An antibody Fv against a ParE-like toxin, mutation by mutation

The target is a type II bacterial toxin-antitoxin system ParE-like toxin domain-containing protein.

Target sequence: MIVKQSGIFSRRVKKLHPAEKQALDDVVKVIIEDPAIGELKVGDLTGVQVYKYKHKAQQNLLAYRFVEEELILTLLALGSHENFYRDLKKQ

Starting Fv, with heavy chain (HC) and light chain (LC) each numbered sequentially: VH: QVQLVQSGAEVKKPGASVKVSCKAFGYTFDYHSIHWVRQAPGQGLEWVGWIIPLTDITRYAQKFQGRVTMTRDTSISTAYMELSRLRSDDTAVYYCARRTFRGGRLDVSWGQGTMVTVSS VL: DIQMTQSPSSVSASVGDRVTIACQASQYIKNKLNWYQQRPGKAPQLLIYKASSLQSGVPSRFSGSGSGTDFTLTINSLQPEDFATYYCQQYYGQVFTFGGGTKLEIK

In silico complex, binder last:
Amino acid sequence: MIVKQSGIFSRRVKKLHPAEKQALDDVVKVIIEDPAIGELKVGDLTGVQVYKYKHKAQQNLLAYRFVEEELILTLLALGSHENFYRDLKKQ
Amino acid sequence: QVQLVQSGAEVKKPGASVKVSCKAFGYTFDYHSIHWVRQAPGQGLEWVGWIIPLTDITRYAQKFQGRVTMTRDTSISTAYMELSRLRSDDTAVYYCARRTFRGGRLDVSWGQGTMVTVSS
Amino acid sequence: DIQMTQSPSSVSASVGDRVTIACQASQYIKNKLNWYQQRPGKAPQLLIYKASSLQSGVPSRFSGSGSGTDFTLTINSLQPEDFATYYCQQYYGQVFTFGGGTKLEIK
Repeated sequence: MIVKQSGIFSRRVKKLHPAEKQALDDVVKVIIEDPAIGELKVGDLTGVQVYKYKHKAQQNLLAYRFVEEELILTLLALGSHENFYRDLKKQ
Repeated sequence: QVQLVQSGAEVKKPGASVKVSCKAFGYTFDYHSIHWVRQAPGQGLEWVGWIIPLTDITRYAQKFQGRVTMTRDTSISTAYMELSRLRSDDTAVYYCARRTFRGGRLDVSWGQGTMVTVSS
Repeated sequence: DIQMTQSPSSVSASVGDRVTIACQASQYIKNKLNWYQQRPGKAPQLLIYKASSLQSGVPSRFSGSGSGTDFTLTINSLQPEDFATYYCQQYYGQVFTFGGGTKLEIK
């Protein structure tokens, strides 16, 4: 499986504290083992999945796209605010 | 070798609760979903829900929402399904199953099943 | 939850026959469909995933087809060990669902 990161995702990860990054890395391992666990989005976000998780009582949203035929997982966005979906809709 | 070992048969009265355990061997428990599926005598398969052990995130079939709770203890690689306010139509064999889709190949490993009988 | 309608509920056939079993989803599920075989007294066993991919060790006489909402399991040249109950299951969303099952019986 090939794992890719969008520019938006990469910039967000660079700002994470080490513990937050470790929590994210563990969640990415869960998604790698079964990409189906994320909520499928519809409409403008068709083909995108979102996985919600908590770290120290803060809810995080992780958006990704899995192209099964190519075995490509693209990490699209990470956040906890309304702007997460707005930014995600921009691609 | 993946192995899932479930707790023994239970007999319960209507209104009680039951908690079935599923101990996992042969893989990293934290990273793979555990699904619960039941089958009433002579009936079809019914999906109850799943849990992700690492994150404690669960999803339940609408039918069981509000009566089922799935939990786990990662220190002993064990998942649990608790069903409350039992009634006679909850009589079934309850299976746990580990699901993984690694490398685009689906693998599903089943526990042996736990018979839960609800009778007055 | 996505409803899965399976037909027929039972079918009688002879060894050597070709049997088809249908499964219809209440909404689009792409190819996110499993087929399971269950023999009496046993846990289900995965036969097919992604609508058409055979699980390791499954004989080539089993095949699956379909996409979207309409799916078919076909067994070519039925063998004695194939008399069992067959279930489809969708895994498109976070909530999975099984079809009602098809009991395949010897004629």

All structures and binding effects described here come from a prediction model, not from laboratory measurement.

The first design, HC R102L in CDR-H3, underperforms the starting Fv in silico by a wide margin. The arginine lies against E33, on a target helix, and forms a salt bridge with it, whereas leucine only grazes that glutamate. HC I52 gains contact with target I37, but this apparently cannot repay the lost charge pairing. The starting Fv remains the incumbent, the best design so far and the basis for the next mutation.

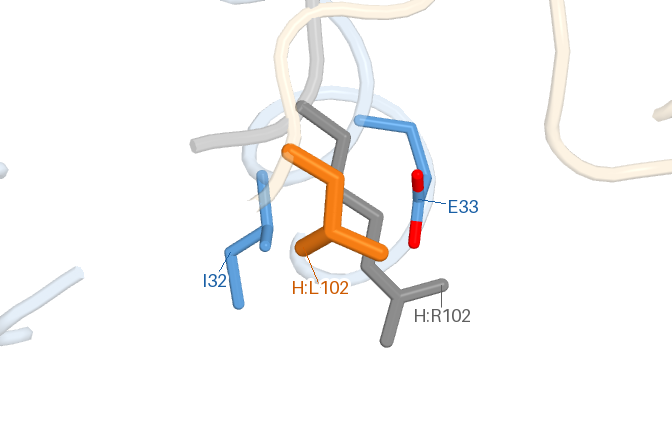
HC R102L beside target I32 and E33, with the old side chain gray, the new one orange and target residues blue. Dashes in these pictures mark polar contacts in a single prediction; a bond that most other predictions lack is treated as absent in the text.

With HC R99S, also in CDR-H3, predicted affinity decreases sharply. The arginine forms a salt bridge with target D34, just past the helix. The serine variant cannot be placed reliably, so its contacts are unknown, but a short, neutral side chain could not supply that pairing.

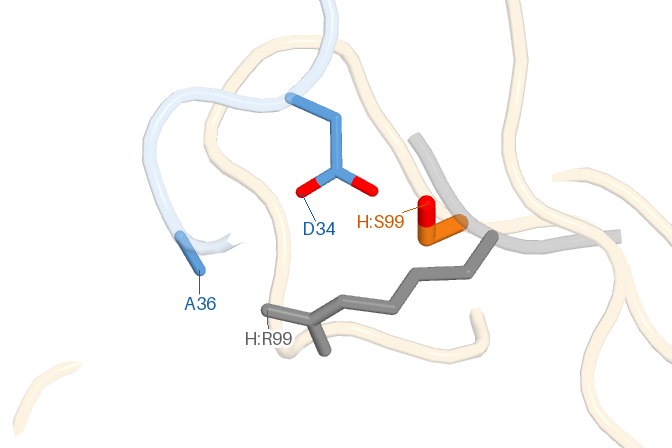
HC R99S with target D34 and A36.

LC Y91K, in CDR-L3, is a poorer predicted binder than the incumbent. Tyrosine and lysine alike only brush target A36, so the contacts do not explain the decline.

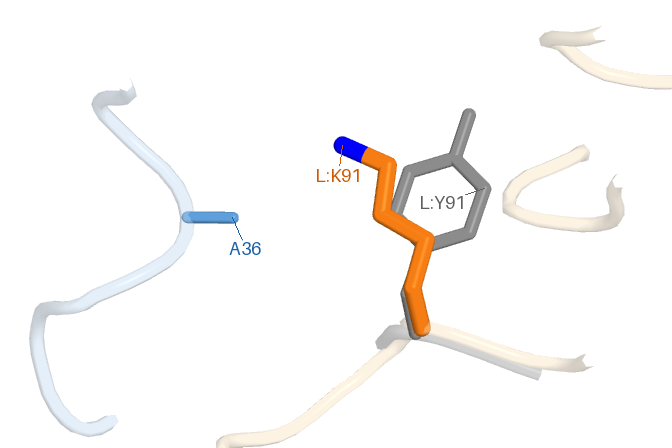
LC Y91K with target A36.

Computed binding goes up with LC G93N, in the same CDR. Glycine makes only glancing contact with target A36 and L40, while asparagine rests against L40 and hydrogen-bonds to its backbone. HC I52 also picks up target I37. Loops often leave backbone groups free for a partner, which probably suits the amide here. This design becomes the incumbent.

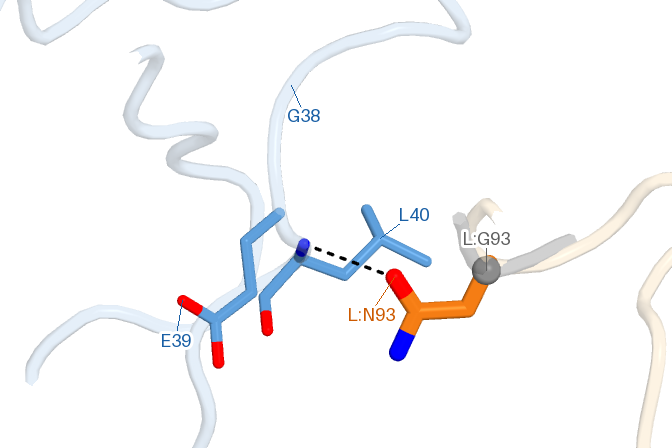
LC G93N with target G38, E39 and L40.

HC Y31K, in CDR-H1, underperforms the new incumbent in silico. Tyrosine hydrogen-bonds to target D26 and lies along D26 and K29. Lysine leans on target E33 instead; meanwhile HC T100 gains a hydrogen bond to the E33 backbone and HC T55 stops packing against target Y51. The ring and hydroxyl seem to fit this stretch of helix better than a flexible cation does.

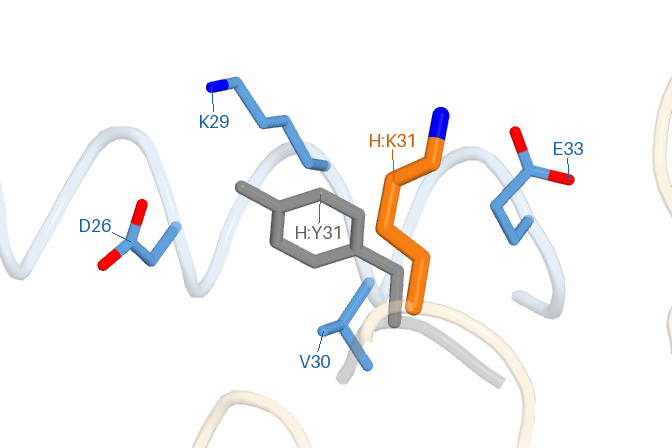
HC Y31K with target D26, K29, V30 and E33.

HC G103A, in CDR-H3, is a better predicted binder and is carried forward. Glycine skims target M1 and L71, and alanine adds just a faint touch of target I32, while HC F101 loses its packing against target E68. These contacts hardly account for the gain, though alanine may help by restricting the loop's flexibility.

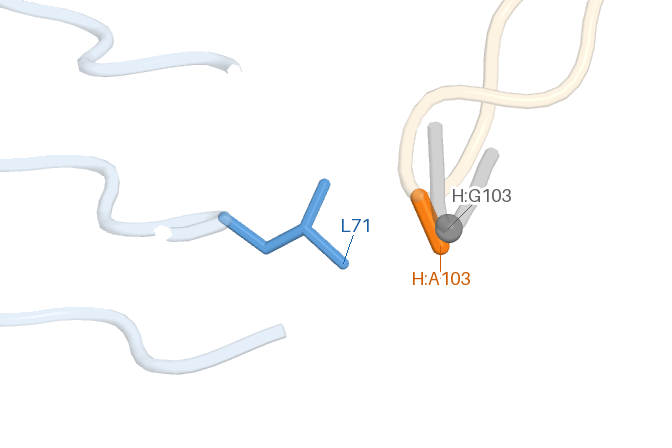
HC G103A with target L71.

Predicted affinity decreases with HC F101G, in the same loop. The main-chain hydrogen bond with target E33 survives, as it needs no side chain, but the packing against target D34 disappears. HC T100 gains hydrogen bonding to E33, which seemingly does not offset the missing ring or a looser backbone.

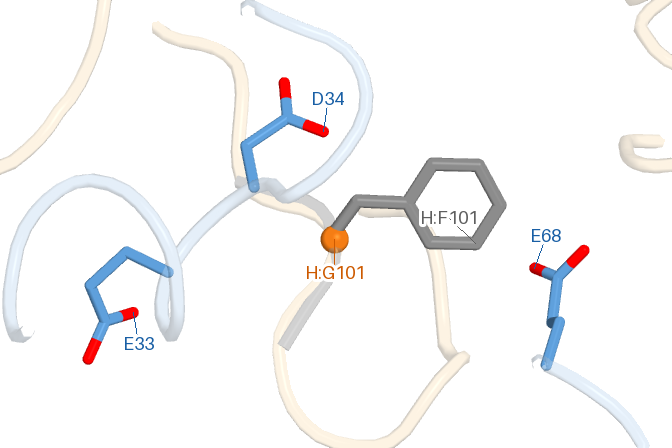
HC F101G with target E33, D34 and E68.

HC I57L, in CDR-H2, leaves computed binding about level. Either isomer sits against Y51 on a target strand, suggesting that the position of the branch matters little. LC K50 loses its packing against target E68 at no evident cost. The incumbent keeps isoleucine.

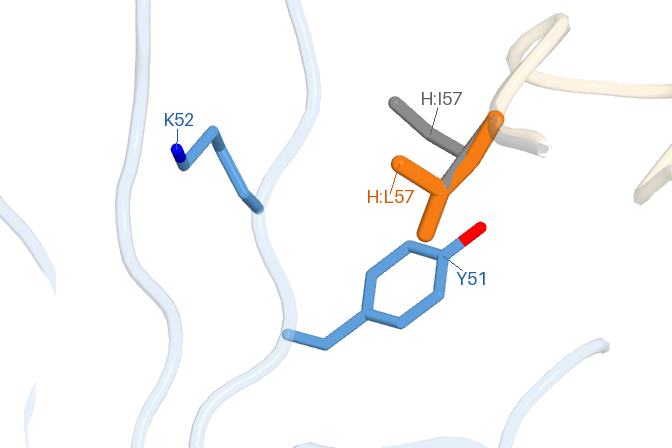
HC I57L with target Y51 and K52.

LC Q94K, in CDR-L3, is a far poorer predicted binder. Glutamine hydrogen-bonds to the backbone of target I37 and lies across G38 and E39. Lysine keeps only the E39 packing and adds a salt bridge there. Elsewhere HC F101 regains target E68, but HC I57 leaves target Y51, and HC R102 loses its packing and main-chain bond with target E33. The new charge pair appears to be a poor trade for a hold on the loop's backbone.

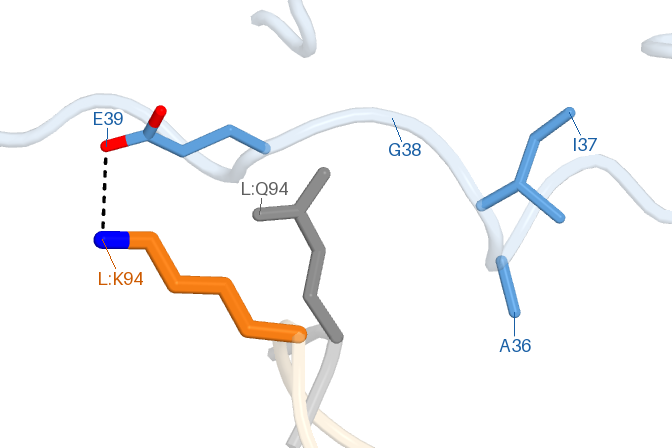
LC Q94K with target A36, I37, G38 and E39.

Next door, LC N93Q sends computed binding steeply down. Glutamine carries the same amide one methylene farther out, yet it loses asparagine's hydrogen bond and packing at target L40 and finds no lasting replacement. HC W50 gains target I37 and HC F101 gains target E68, while HC R102 again loosens its grip on target E33. The reach of the amide probably matters.

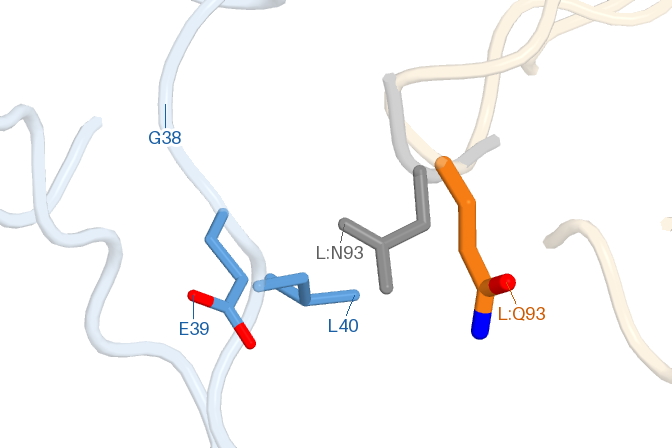
LC N93Q with target G38, E39 and L40.

The design with LC N93F greatly underperforms in silico. Phenylalanine's side chain cannot make the hydrogen bond to target L40, and despite being hydrophobic it settles nowhere on the target. HC F101 gains target E68, but HC I57 loses target Y51 and HC R102 its main-chain bond to target E33. Bulk seems no substitute for a well-placed polar group.

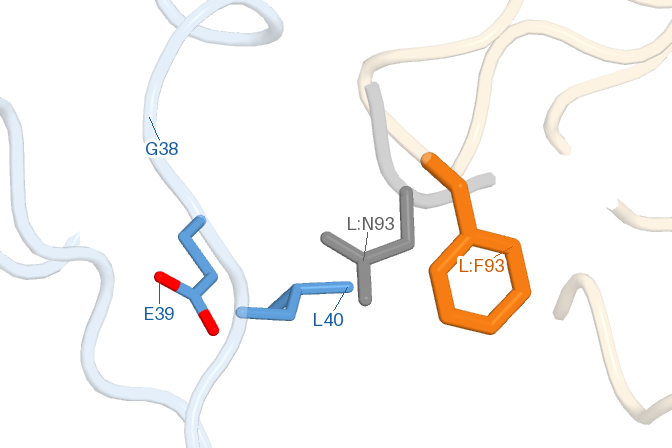
LC N93F with target G38, E39 and L40.

For HC L54N, in CDR-H2, predicted affinity decreases greatly. Leucine covers D26, V27 and V30 on the target helix. The asparagine variant yields no trustworthy arrangement to inspect, but a polar amide is plausibly a poor partner for the valines.

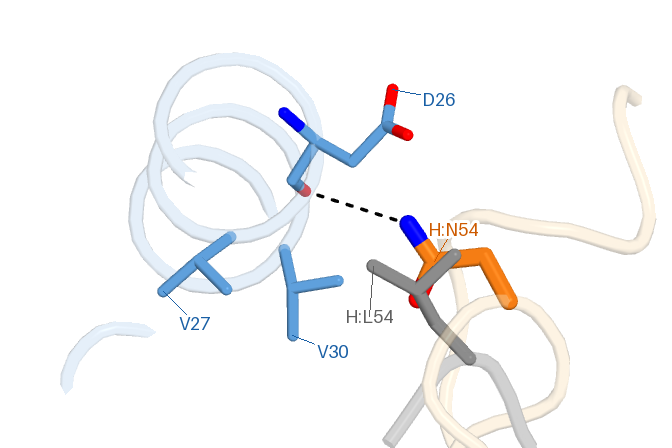
HC L54N with target D26, V27 and V30.

Back in CDR-H3, computed binding goes down with HC A103M. Methionine packs against target M1, where alanine only skims M1, I32 and L71. Firmer contact therefore does not explain the outcome; perhaps the long, flexible side chain costs more to accommodate than it returns.

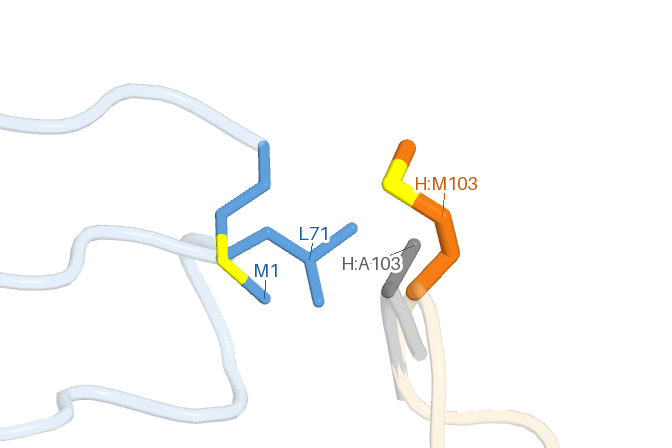
HC A103M with target M1 and L71.

LC N93S gives a much poorer predicted binder. The hydrogen bond and packing at target L40 vanish, and serine holds no stable contact. Its hydroxyl can form hydrogen bonds but may fall short. Set beside glycine, glutamine and phenylalanine, this suggests that the site needs asparagine's particular combination of length and polarity.

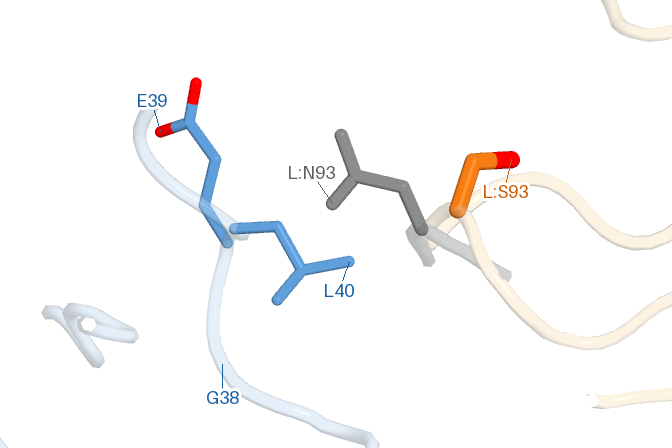
LC N93S with target G38, E39 and L40.

LC Q94G brings a large decrease in predicted affinity. Glycine merely brushes target A36, I37 and G38, without the bond to the I37 backbone. Neighboring LC N93 also lets go of target L40, although HC W50 gains target I37. The glutamine may thus help position its neighbor as well as gripping the loop itself.

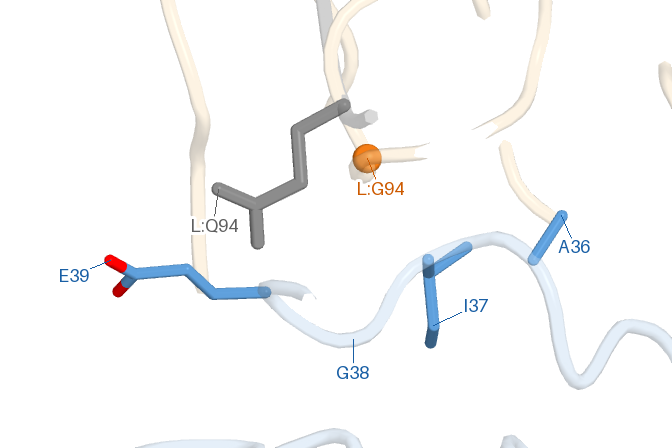
LC Q94G with target A36, I37, G38 and E39.

With LC K30S, in CDR-L1, predicted affinity is essentially unchanged. Lysine's salt bridge to target E69 is gone, and serine makes no persistent contact. This bridge may be worth little because water competes for both charges. The incumbent stays as it is.

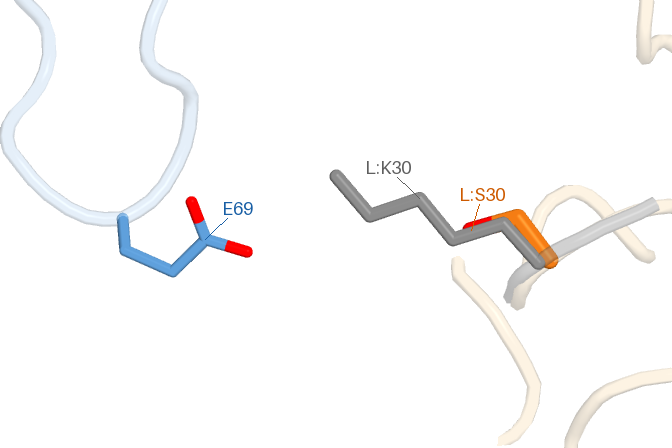
LC K30S with target E69.

HC I52Q, in CDR-H2, outperforms the incumbent in silico and replaces it. At this stage isoleucine packs only against target V30, whereas glutamine spans V30 on the helix and I37 on the following loop. HC W50 also comes against I37. No new hydrogen bond appears, so the benefit probably comes from longer reach and added packing.

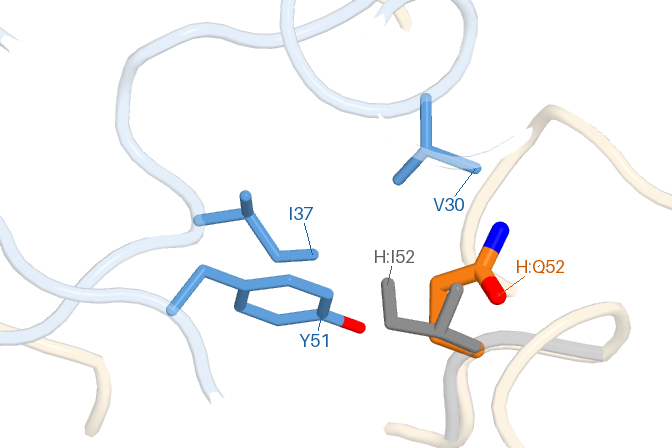
HC I52Q with target V30, I37 and Y51.

Computed binding goes far down with HC R102N, in CDR-H3. Arginine engages target E33 through a salt bridge, packing and a main-chain hydrogen bond, while asparagine scarcely reaches it. New hydrogen bonding from HC T100 to E33 and packing of HC R99 against target D34 do not compensate. As with leucine, the likely cause is the loss of a long, positive side chain.

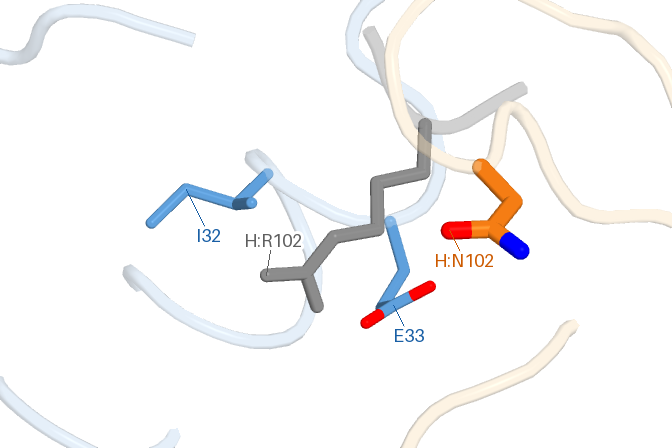
HC R102N with target I32 and E33.

The best design overall carries LC G93N, HC G103A and HC I52Q. It is a far better predicted binder than the starting Fv, and its interface is modelled with confidence.

Final sequence: VH: QVQLVQSGAEVKKPGASVKVSCKAFGYTFDYHSIHWVRQAPGQGLEWVGWIQPLTDITRYAQKFQGRVTMTRDTSISTAYMELSRLRSDDTAVYYCARRTFRAGRLDVSWGQGTMVTVSS VL: DIQMTQSPSSVSASVGDRVTIACQASQYIKNKLNWYQQRPGKAPQLLIYKASSLQSGVPSRFSGSGSGTDFTLTINSLQPEDFATYYCQQYYNQVFTFGGGTKLEIK

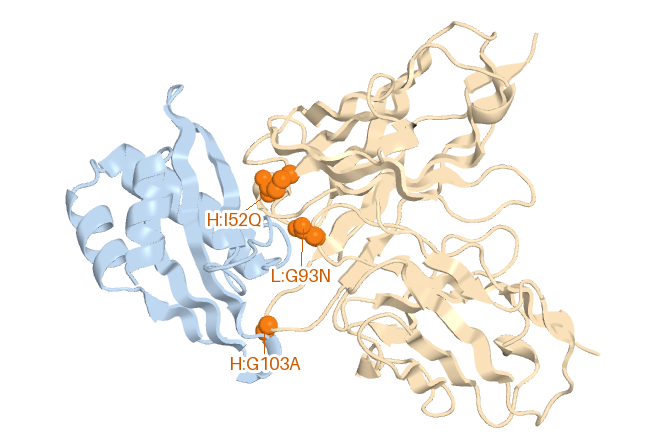
The final complex, with the target pale blue, the binder pale orange and the side chains that differ from the start as orange spheres.

The predictions favor a binder that holds both the target helix around D26 to E33 and the loop from D34 to L40. Target E33 and D34 call for arginines at HC 102 and HC 99, supported by phenylalanine at HC 101. Along the helix, the preference is for tyrosine at HC 31, hydrophobic leucine at HC 54, and glutamine at HC 52 reaching across to target I37. The loop's backbone is best served by amides of suitable length: asparagine at LC 93 and glutamine at LC 94. Alanine is preferred to glycine or methionine at HC 103, while HC 57 tolerates leucine and LC 30 tolerates serine.

The predictions argue against neutral replacements for those arginines, asparagine facing the target's valines, resizing the CDR-L3 amides, and lysine in place of HC Y31, LC Y91 or LC Q94, even where it offers a new salt bridge.